Biochemist: The target is an NlpC/P60 domain-containing protein from Priestia koreensis: MSTETLKNLGSPVPVSDMQPGDLVFFDTYKKDGHVGIYAGNGKFLECQGKTGVYIADMSKGYFQRKFNGRVRRI

The starting binder is an antibody Fv: VH: EVQLQQSGPELVKPGASVKMSCKASGYTFTDDHMHWVKQKPGQGLEWIGYILDDNGGIKYNEKFKGKATLTSDKSSSTAYMELSSLTSEDSAVYYCARAWIIDYWGQGTLVTVSA VL: DIVMTQSPATLSVTPGDRVSLSCRASQSIGESAHWYRQKSHESPRLLIKYVDELESGIPSRFSGSGSGSDFTLSINSVEPEDVGVYYCQNHHNGTYTFGSGTKLEIK

Predicted starting complex, target first:
Amino acid sequence: MSTETLKNLGSPVPVSDMQPGDLVFFDTYKKDGHVGIYAGNGKFLECQGKTGVYIADMSKGYFQRKFNGRVRRI
Amino acid sequence: EVQLQQSGPELVKPGASVKMSCKASGYTFTDDHMHWVKQKPGQGLEWIGYILDDNGGIKYNEKFKGKATLTSDKSSSTAYMELSSLTSEDSAVYYCARAWIIDYWGQGTLVTVSA
Amino acid sequence: DIVMTQSPATLSVTPGDRVSLSCRASQSIGESAHWYRQKSHESPRLLIKYVDELESGIPSRFSGSGSGSDFTLSINSVEPEDVGVYYCQNHHNGTYTFGSGTKLEIK
């Protein structure tokens, strides 16, 4: 399922209300080009190619700068 | 080119309501947040809130809950803000501004509340 | 809520001066500090995002630095067109806060 399809899935959630399990979106190579699953405490789950699911940090660094404020609740 | 065109100045009486608009062009309206910001004459900037989608994508500054109501119309690419129960403290210029990192601002709407 | 405190309130300078404007957050905000300039009778304009990322079209004499709770906007050689009010701004947990502003004027 593409990031374009995912950005319209479920319902919108303001960032202040996001909960573990919500989809979080990032502007990487394009608008909404990367998506993860929020895991709480500024962390989210992402897939890295074929190697599996990893925990990344959106409260600082690269992903803080790329987060675009879109949150979707399935 | 991005443009945010705001509605014209308003002269209103205390206790009334006013609804102003911000028409967006030059980008996909639903891609970015629309913020509203207050500036009283000679004073600084005060964030009111944002809307990304209707109903569920709205966040208010606590100070403006009950004062400001944010809505949008995707078909016309227009965001709206309504201010209720106006007092002299609501006399200000009100800006719309877009995106998660605010990168473009409308020209402002002057609201003057006068008896 | 985050409070963004700017100093000085007013800075009077001569063209060519090197100036620094200070912004302090009431708690650590990482690198989520942004800078705007508002010229008289104009809307604010984004200068720098995320502490140090210069926005397209902004002259290279502008730069930013800092982290955590202390941030600085620098102009290495002030020009007359740089007059205006400079605001730092933060967003934290989806809430947006502007600093009190620093007025830059030419004497």

Where do they meet?

Structural biologist: Numbering runs sequentially along each chain, and residues without a heavy-chain or light-chain label are the target's. The heavy chain covers P12 to S16, K31 and F67 to R72, while the light chain faces Q64 and R65. All structures and binding effects here are computed estimates, untested by experiment.

Biochemist: Which direction does predicted affinity move with heavy-chain D32->Y + light-chain S32->A + light-chain H92->Q?

Structural biologist: Upward, making this candidate the reference. Heavy-chain position 32 trades a salt bridge to K31 for packing against it, plausibly because a ring suits lysine's long hydrocarbon stem. Heavy-chain D31 gains a bridge to R70, and both new light-chain residues only graze Q64. No single change can take the credit.

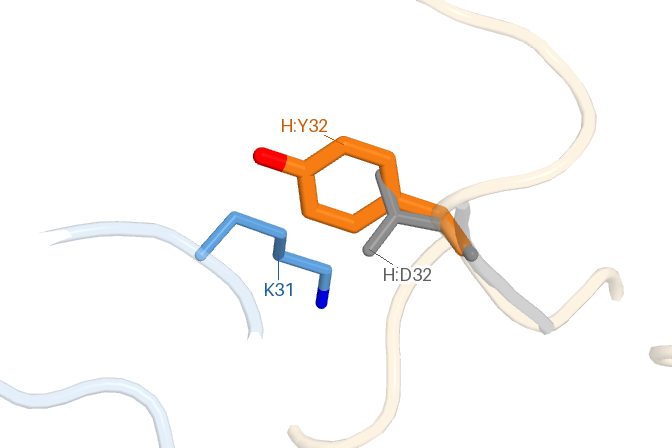
Heavy-chain D32->Y beside K31, with the old side chain gray, the new orange and the target blue. Each close-up shows one of several predicted models, with close polar atoms joined by dashes; some don't hold up in repeat predictions, and the text doesn't count them.

Biochemist: Which way does modeled binding move with heavy-chain Y32->S + heavy-chain Y50->N + light-chain Y50->E + light-chain N93->S?

Structural biologist: Sharply downward, with no reliable placement. Three contacting tyrosines go at once. Heavy-chain Y32 lies against K31, heavy-chain Y50 hydrogen-bonds to the V15 backbone, and light-chain Y50 covers Q64 and R65. Smaller polar residues probably cannot replace that surface.

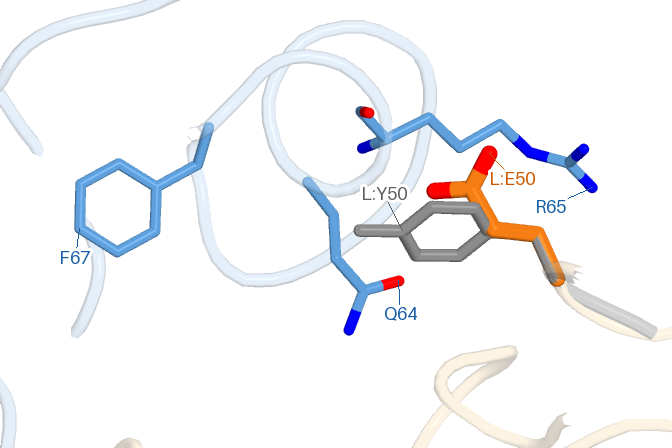
Light-chain Y50->E near Q64, R65 and F67, laid onto the reference pose.

Biochemist: Assuming heavy-chain L52->R + N55->D + G57->V + I101->V were built, would it beat the reference?

Structural biologist: Probably not; they are predicted to be even. The aspartate bridges to R72 and the valine packs along P12, V13 and P14. But the arginine, though bonding to the N68 backbone, puts positive charge beside R70, and heavy-chain D31 loses its salt bridges. Gains and costs may cancel.

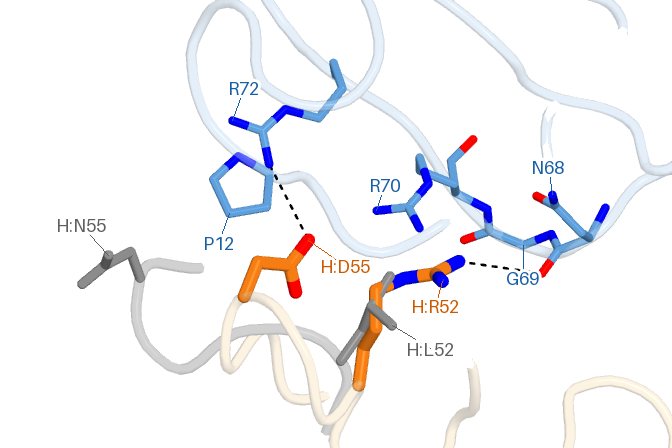
Heavy-chain L52->R + N55->D among P12, N68, G69, R70 and R72.

Biochemist: Where does predicted affinity go with heavy-chain H33->T + heavy-chain N55->G + light-chain A32->S?

Structural biologist: Far down, and the binder finds no convincing position. In the reference, heavy-chain H33 rests on G69 and heavy-chain N55 on P12. Shrinking both may leave gaps against these loops.

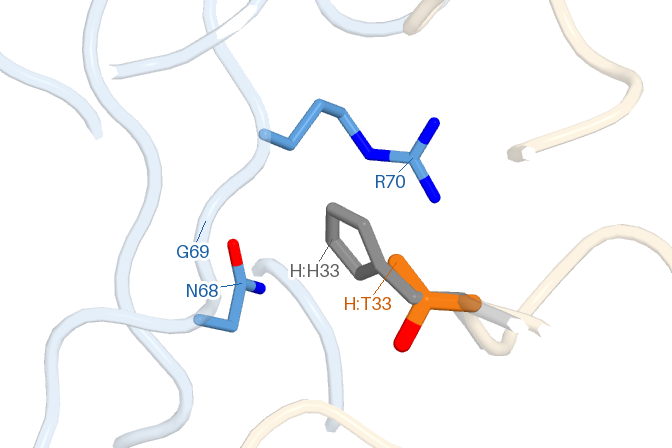
Heavy-chain H33->T near N68, G69 and R70, laid onto the reference pose.

Biochemist: And modeled binding with heavy-chain D53->P + heavy-chain N55->D + heavy-chain G57->V + light-chain V51->A?

Structural biologist: Upward, and all four carry into the new reference. Heavy-chain D55 now bridges to both R70 and R72, heavy-chain D54 joins it at R70, and heavy-chain V57 covers P12 to P14, where glycine offered little. Light-chain Q92 also hydrogen-bonds to Q64. The proline and alanine make no lasting contact. The same aspartate and valine appear in the earlier tie, so their companions seem to matter.

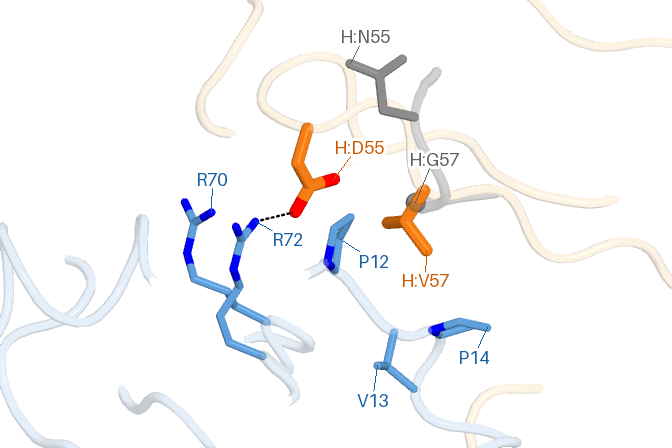
Heavy-chain N55->D + G57->V against P12, V13, P14, R70 and R72, with the old binder laid onto the new pose.

Biochemist: If light-chain Y96->F were built, would it outdo the reference?

Structural biologist: Most likely, yes, by the predictions, so it becomes the reference. Neither ring keeps a contact with the target. Light-chain E31 gains packing on R65, but the contacts do not explain how removing a hydroxyl helps.

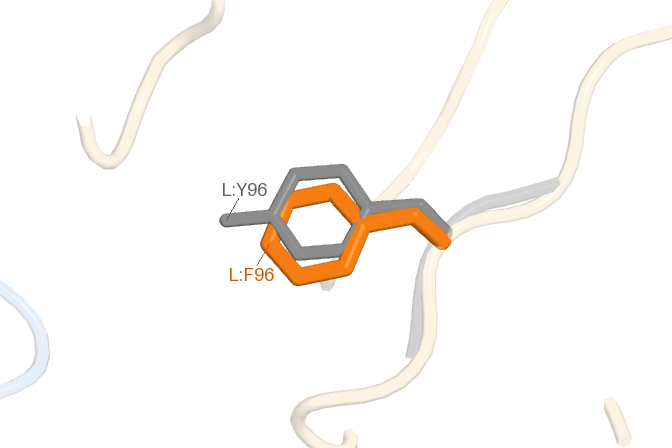
Light-chain Y96->F, with no target residue close enough to draw.

Biochemist: Which direction does expected affinity take with heavy-chain D55->W?

Structural biologist: Steeply downward. Tryptophan keeps the P12 contact and leans on R72, but both salt bridges vanish. As a lone change, it suggests that this arginine pair wants negative charge more than bulk.

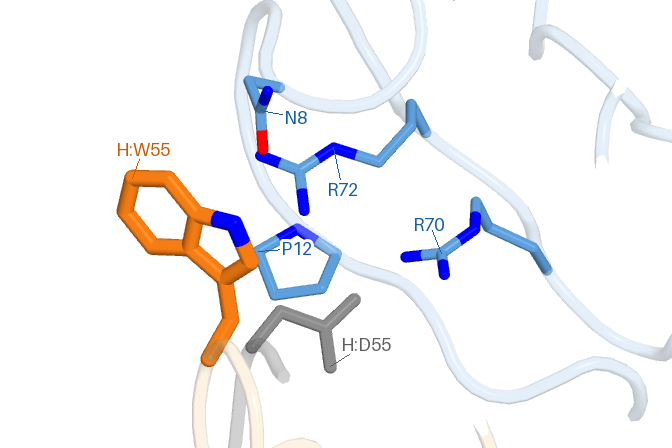
Heavy-chain D55->W near N8, P12, R70 and R72.

Biochemist: How does computed binding move with heavy-chain Y50->H + heavy-chain V57->E + light-chain I29->V?

Structural biologist: Downward. The shorter histidine misses the V15 backbone, and glutamate loses V13, bringing charge to a nonpolar stretch. Light-chain position 29 keeps its hydrogen bond to Q64, which uses its backbone. I suspect the heavy-chain changes.

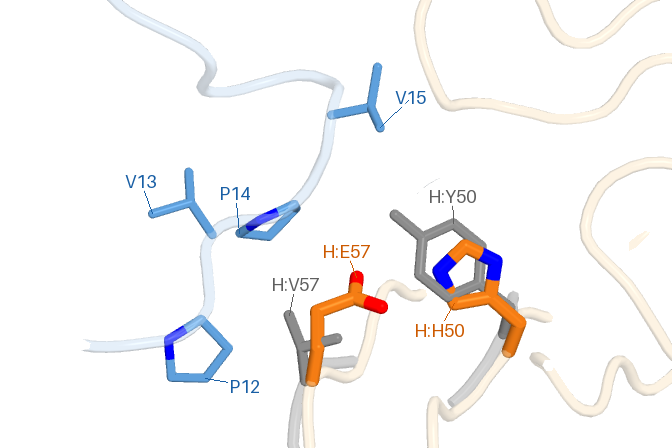
Heavy-chain V57->E + Y50->H beside P12, V13, P14 and V15.

Biochemist: Would heavy-chain D54->L + heavy-chain I58->T + light-chain I29->V + light-chain F96->Y beat the reference?

Structural biologist: Probably not; it is predicted to fall far short. Leucine cannot keep the salt bridge to R70, and the tyrosine undoes an earlier gain. Heavy-chain Y50 also loses its bond to V15, and light-chain E31 its bridge to R65, so the damage spans both chains.

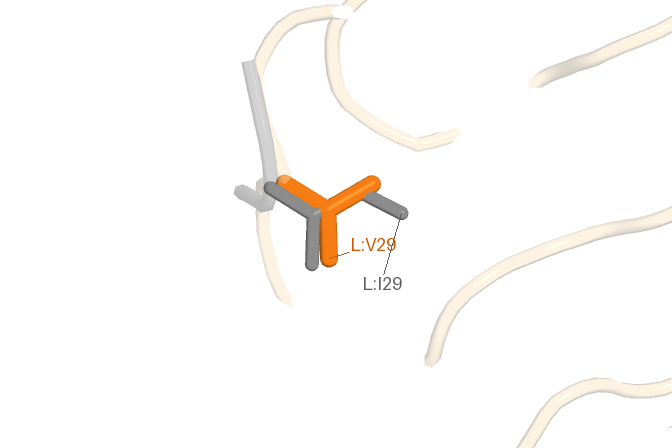
Light-chain I29->V, with no target residue near enough to draw.

Biochemist: Which way does predicted affinity shift with heavy-chain V57->G + light-chain I29->V + light-chain Q92->H?

Structural biologist: Far downward. Without a side chain, heavy-chain position 57 gives up the P12 to P14 surface, only brushing P12. The histidine loses glutamine's hydrogen bond to Q64. Either reversion could be responsible, and the light-chain valine is never tried alone.

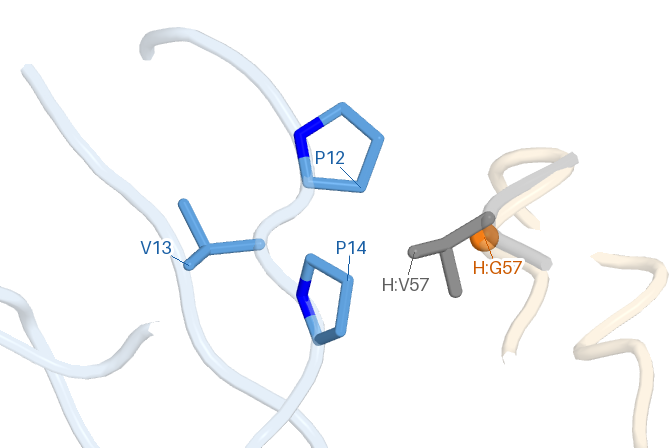
Heavy-chain V57->G beside P12, V13 and P14.

Biochemist: What happens to modeled binding with heavy-chain L52->N + light-chain E31->Q + light-chain Y50->M + light-chain D52->N?

Structural biologist: It drops heavily. Turning two acids into amides removes two salt bridges to R65. Methionine still packs on Q64 and R65 but lacks the tyrosine's hydrogen bonds. Similar shape apparently cannot substitute for charge and polar contacts here.

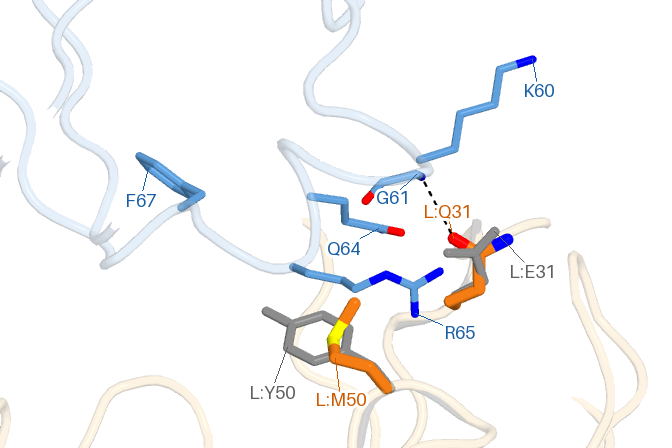
Light-chain Y50->M + E31->Q near K60, G61, Q64, R65 and F67.

Biochemist: Assuming heavy-chain D31->G + heavy-chain L52->K + heavy-chain W100->Y + light-chain A32->V were made, would it bind better?

Structural biologist: Probably not; the prediction is much worse, with no dependable pose. Heavy-chain W100 spans V15, F67, N68 and G69, which a smaller ring may not manage. Glycine also removes a side chain from beside K31, and lysine adds positive charge near R70.

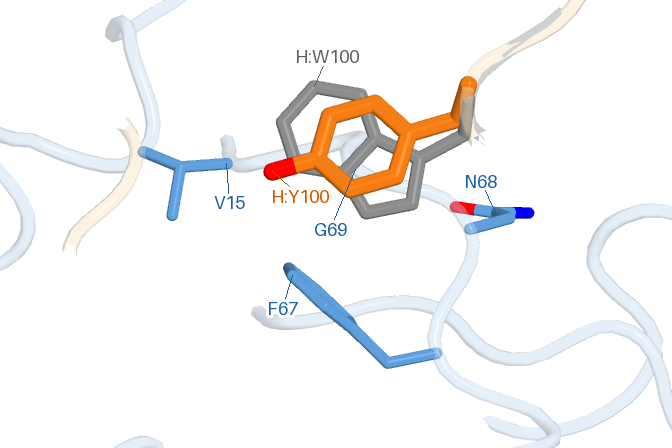
Heavy-chain W100->Y near V15, F67, N68 and G69, laid onto the reference pose.

Biochemist: Which direction does predicted affinity move with heavy-chain I58->T?

Structural biologist: Nowhere; it stays about level, and the reference stands. Either side chain only skims P14. Heavy-chain D55 loses its bridge to R70 without evident cost, perhaps because its R72 bridge remains.

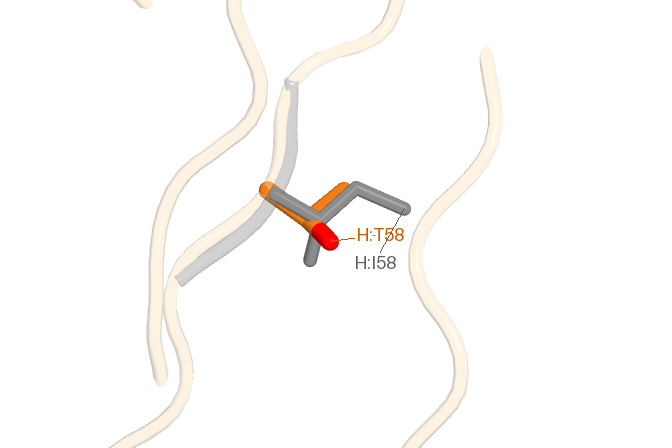
Heavy-chain I58->T, with no target residue within drawing range.

Biochemist: Where does computed binding go with heavy-chain L52->G + light-chain N93->H + light-chain G94->R?

Structural biologist: Far down, leaving the pose uncertain. All three original residues touch the target only lightly. The larger light-chain residues might crowd V15 and S16, while the new glycine could loosen its heavy-chain loop.

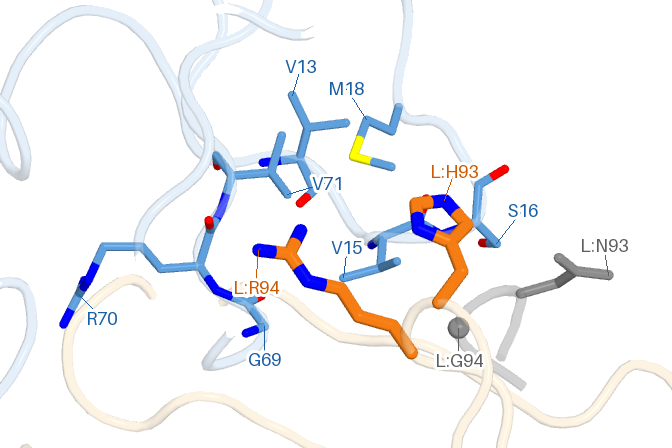
Light-chain G94->R + N93->H near V15, S16, M18 and R70, laid onto the reference pose.

Biochemist: Would heavy-chain D54->W + light-chain Y50->E + light-chain G94->V surpass the reference?

Structural biologist: Probably not; it is expected to bind far worse, and no pose is trustworthy. The changes remove an acid that pairs with R70 and the ring covering Q64 and R65. Glutamate might seem suited to R65, but three light-chain acids already surround it.

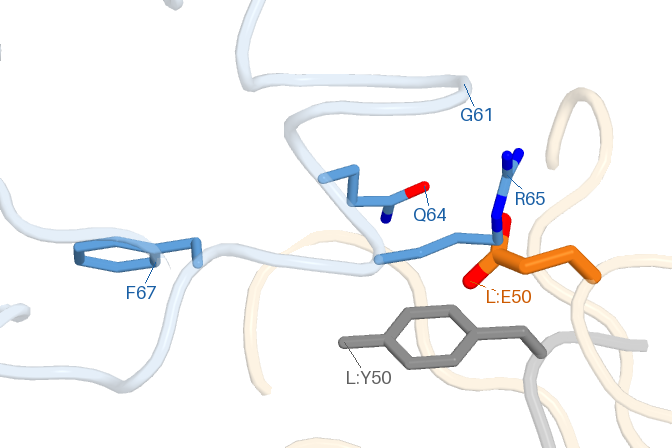
Light-chain Y50->E near G61, Q64, R65 and F67.

Biochemist: Which design is best overall?

Structural biologist: The reference set by light-chain Y96->F, with a confident modeled interface and far better predicted binding than the start. It carries heavy-chain D32->Y + D53->P + N55->D + G57->V and light-chain S32->A + V51->A + H92->Q + Y96->F: VH: EVQLQQSGPELVKPGASVKMSCKASGYTFTDYHMHWVKQKPGQGLEWIGYILPDDGVIKYNEKFKGKATLTSDKSSSTAYMELSSLTSEDSAVYYCARAWIIDYWGQGTLVTVSA VL: DIVMTQSPATLSVTPGDRVSLSCRASQSIGEAAHWYRQKSHESPRLLIKYADELESGIPSRFSGSGSGSDFTLSINSVEPEDVGVYYCQNHQNGTFTFGSGTKLEIK

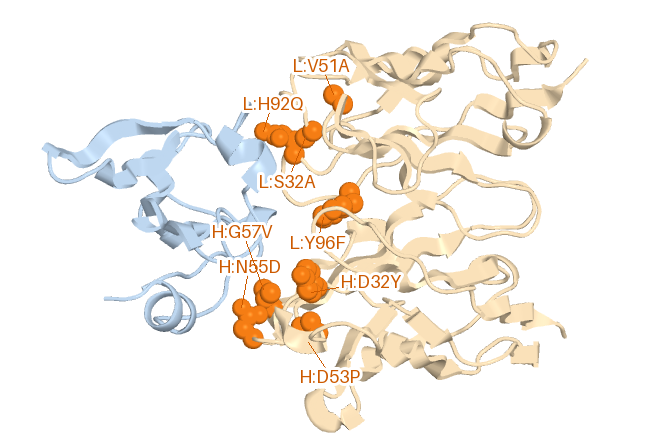
The final complex, target pale blue and binder pale orange, with side chains that differ from the start as orange spheres.

Biochemist: So what does this target want?

Structural biologist: The predictions favor acids facing its arginines: heavy-chain D54 and D55 at R70 and R72, and light-chain E31, D52 and E53 at R65. They favor nonpolar heavy-chain V57 along P12 to P14, and rings at heavy-chain Y32, H33 and W100 and light-chain Y50 for packing. Heavy-chain Y50 and light-chain Q92 supply hydrogen bonds to V15 and Q64, and light-chain position 96 prefers phenylalanine to tyrosine. Avoid neutralizing the acids, shrinking the rings, adding positive charge near R70 or enlarging light-chain G94. Only heavy-chain positions 55 and 58 and light-chain position 96 are varied alone, so the rest is inferred from combined changes.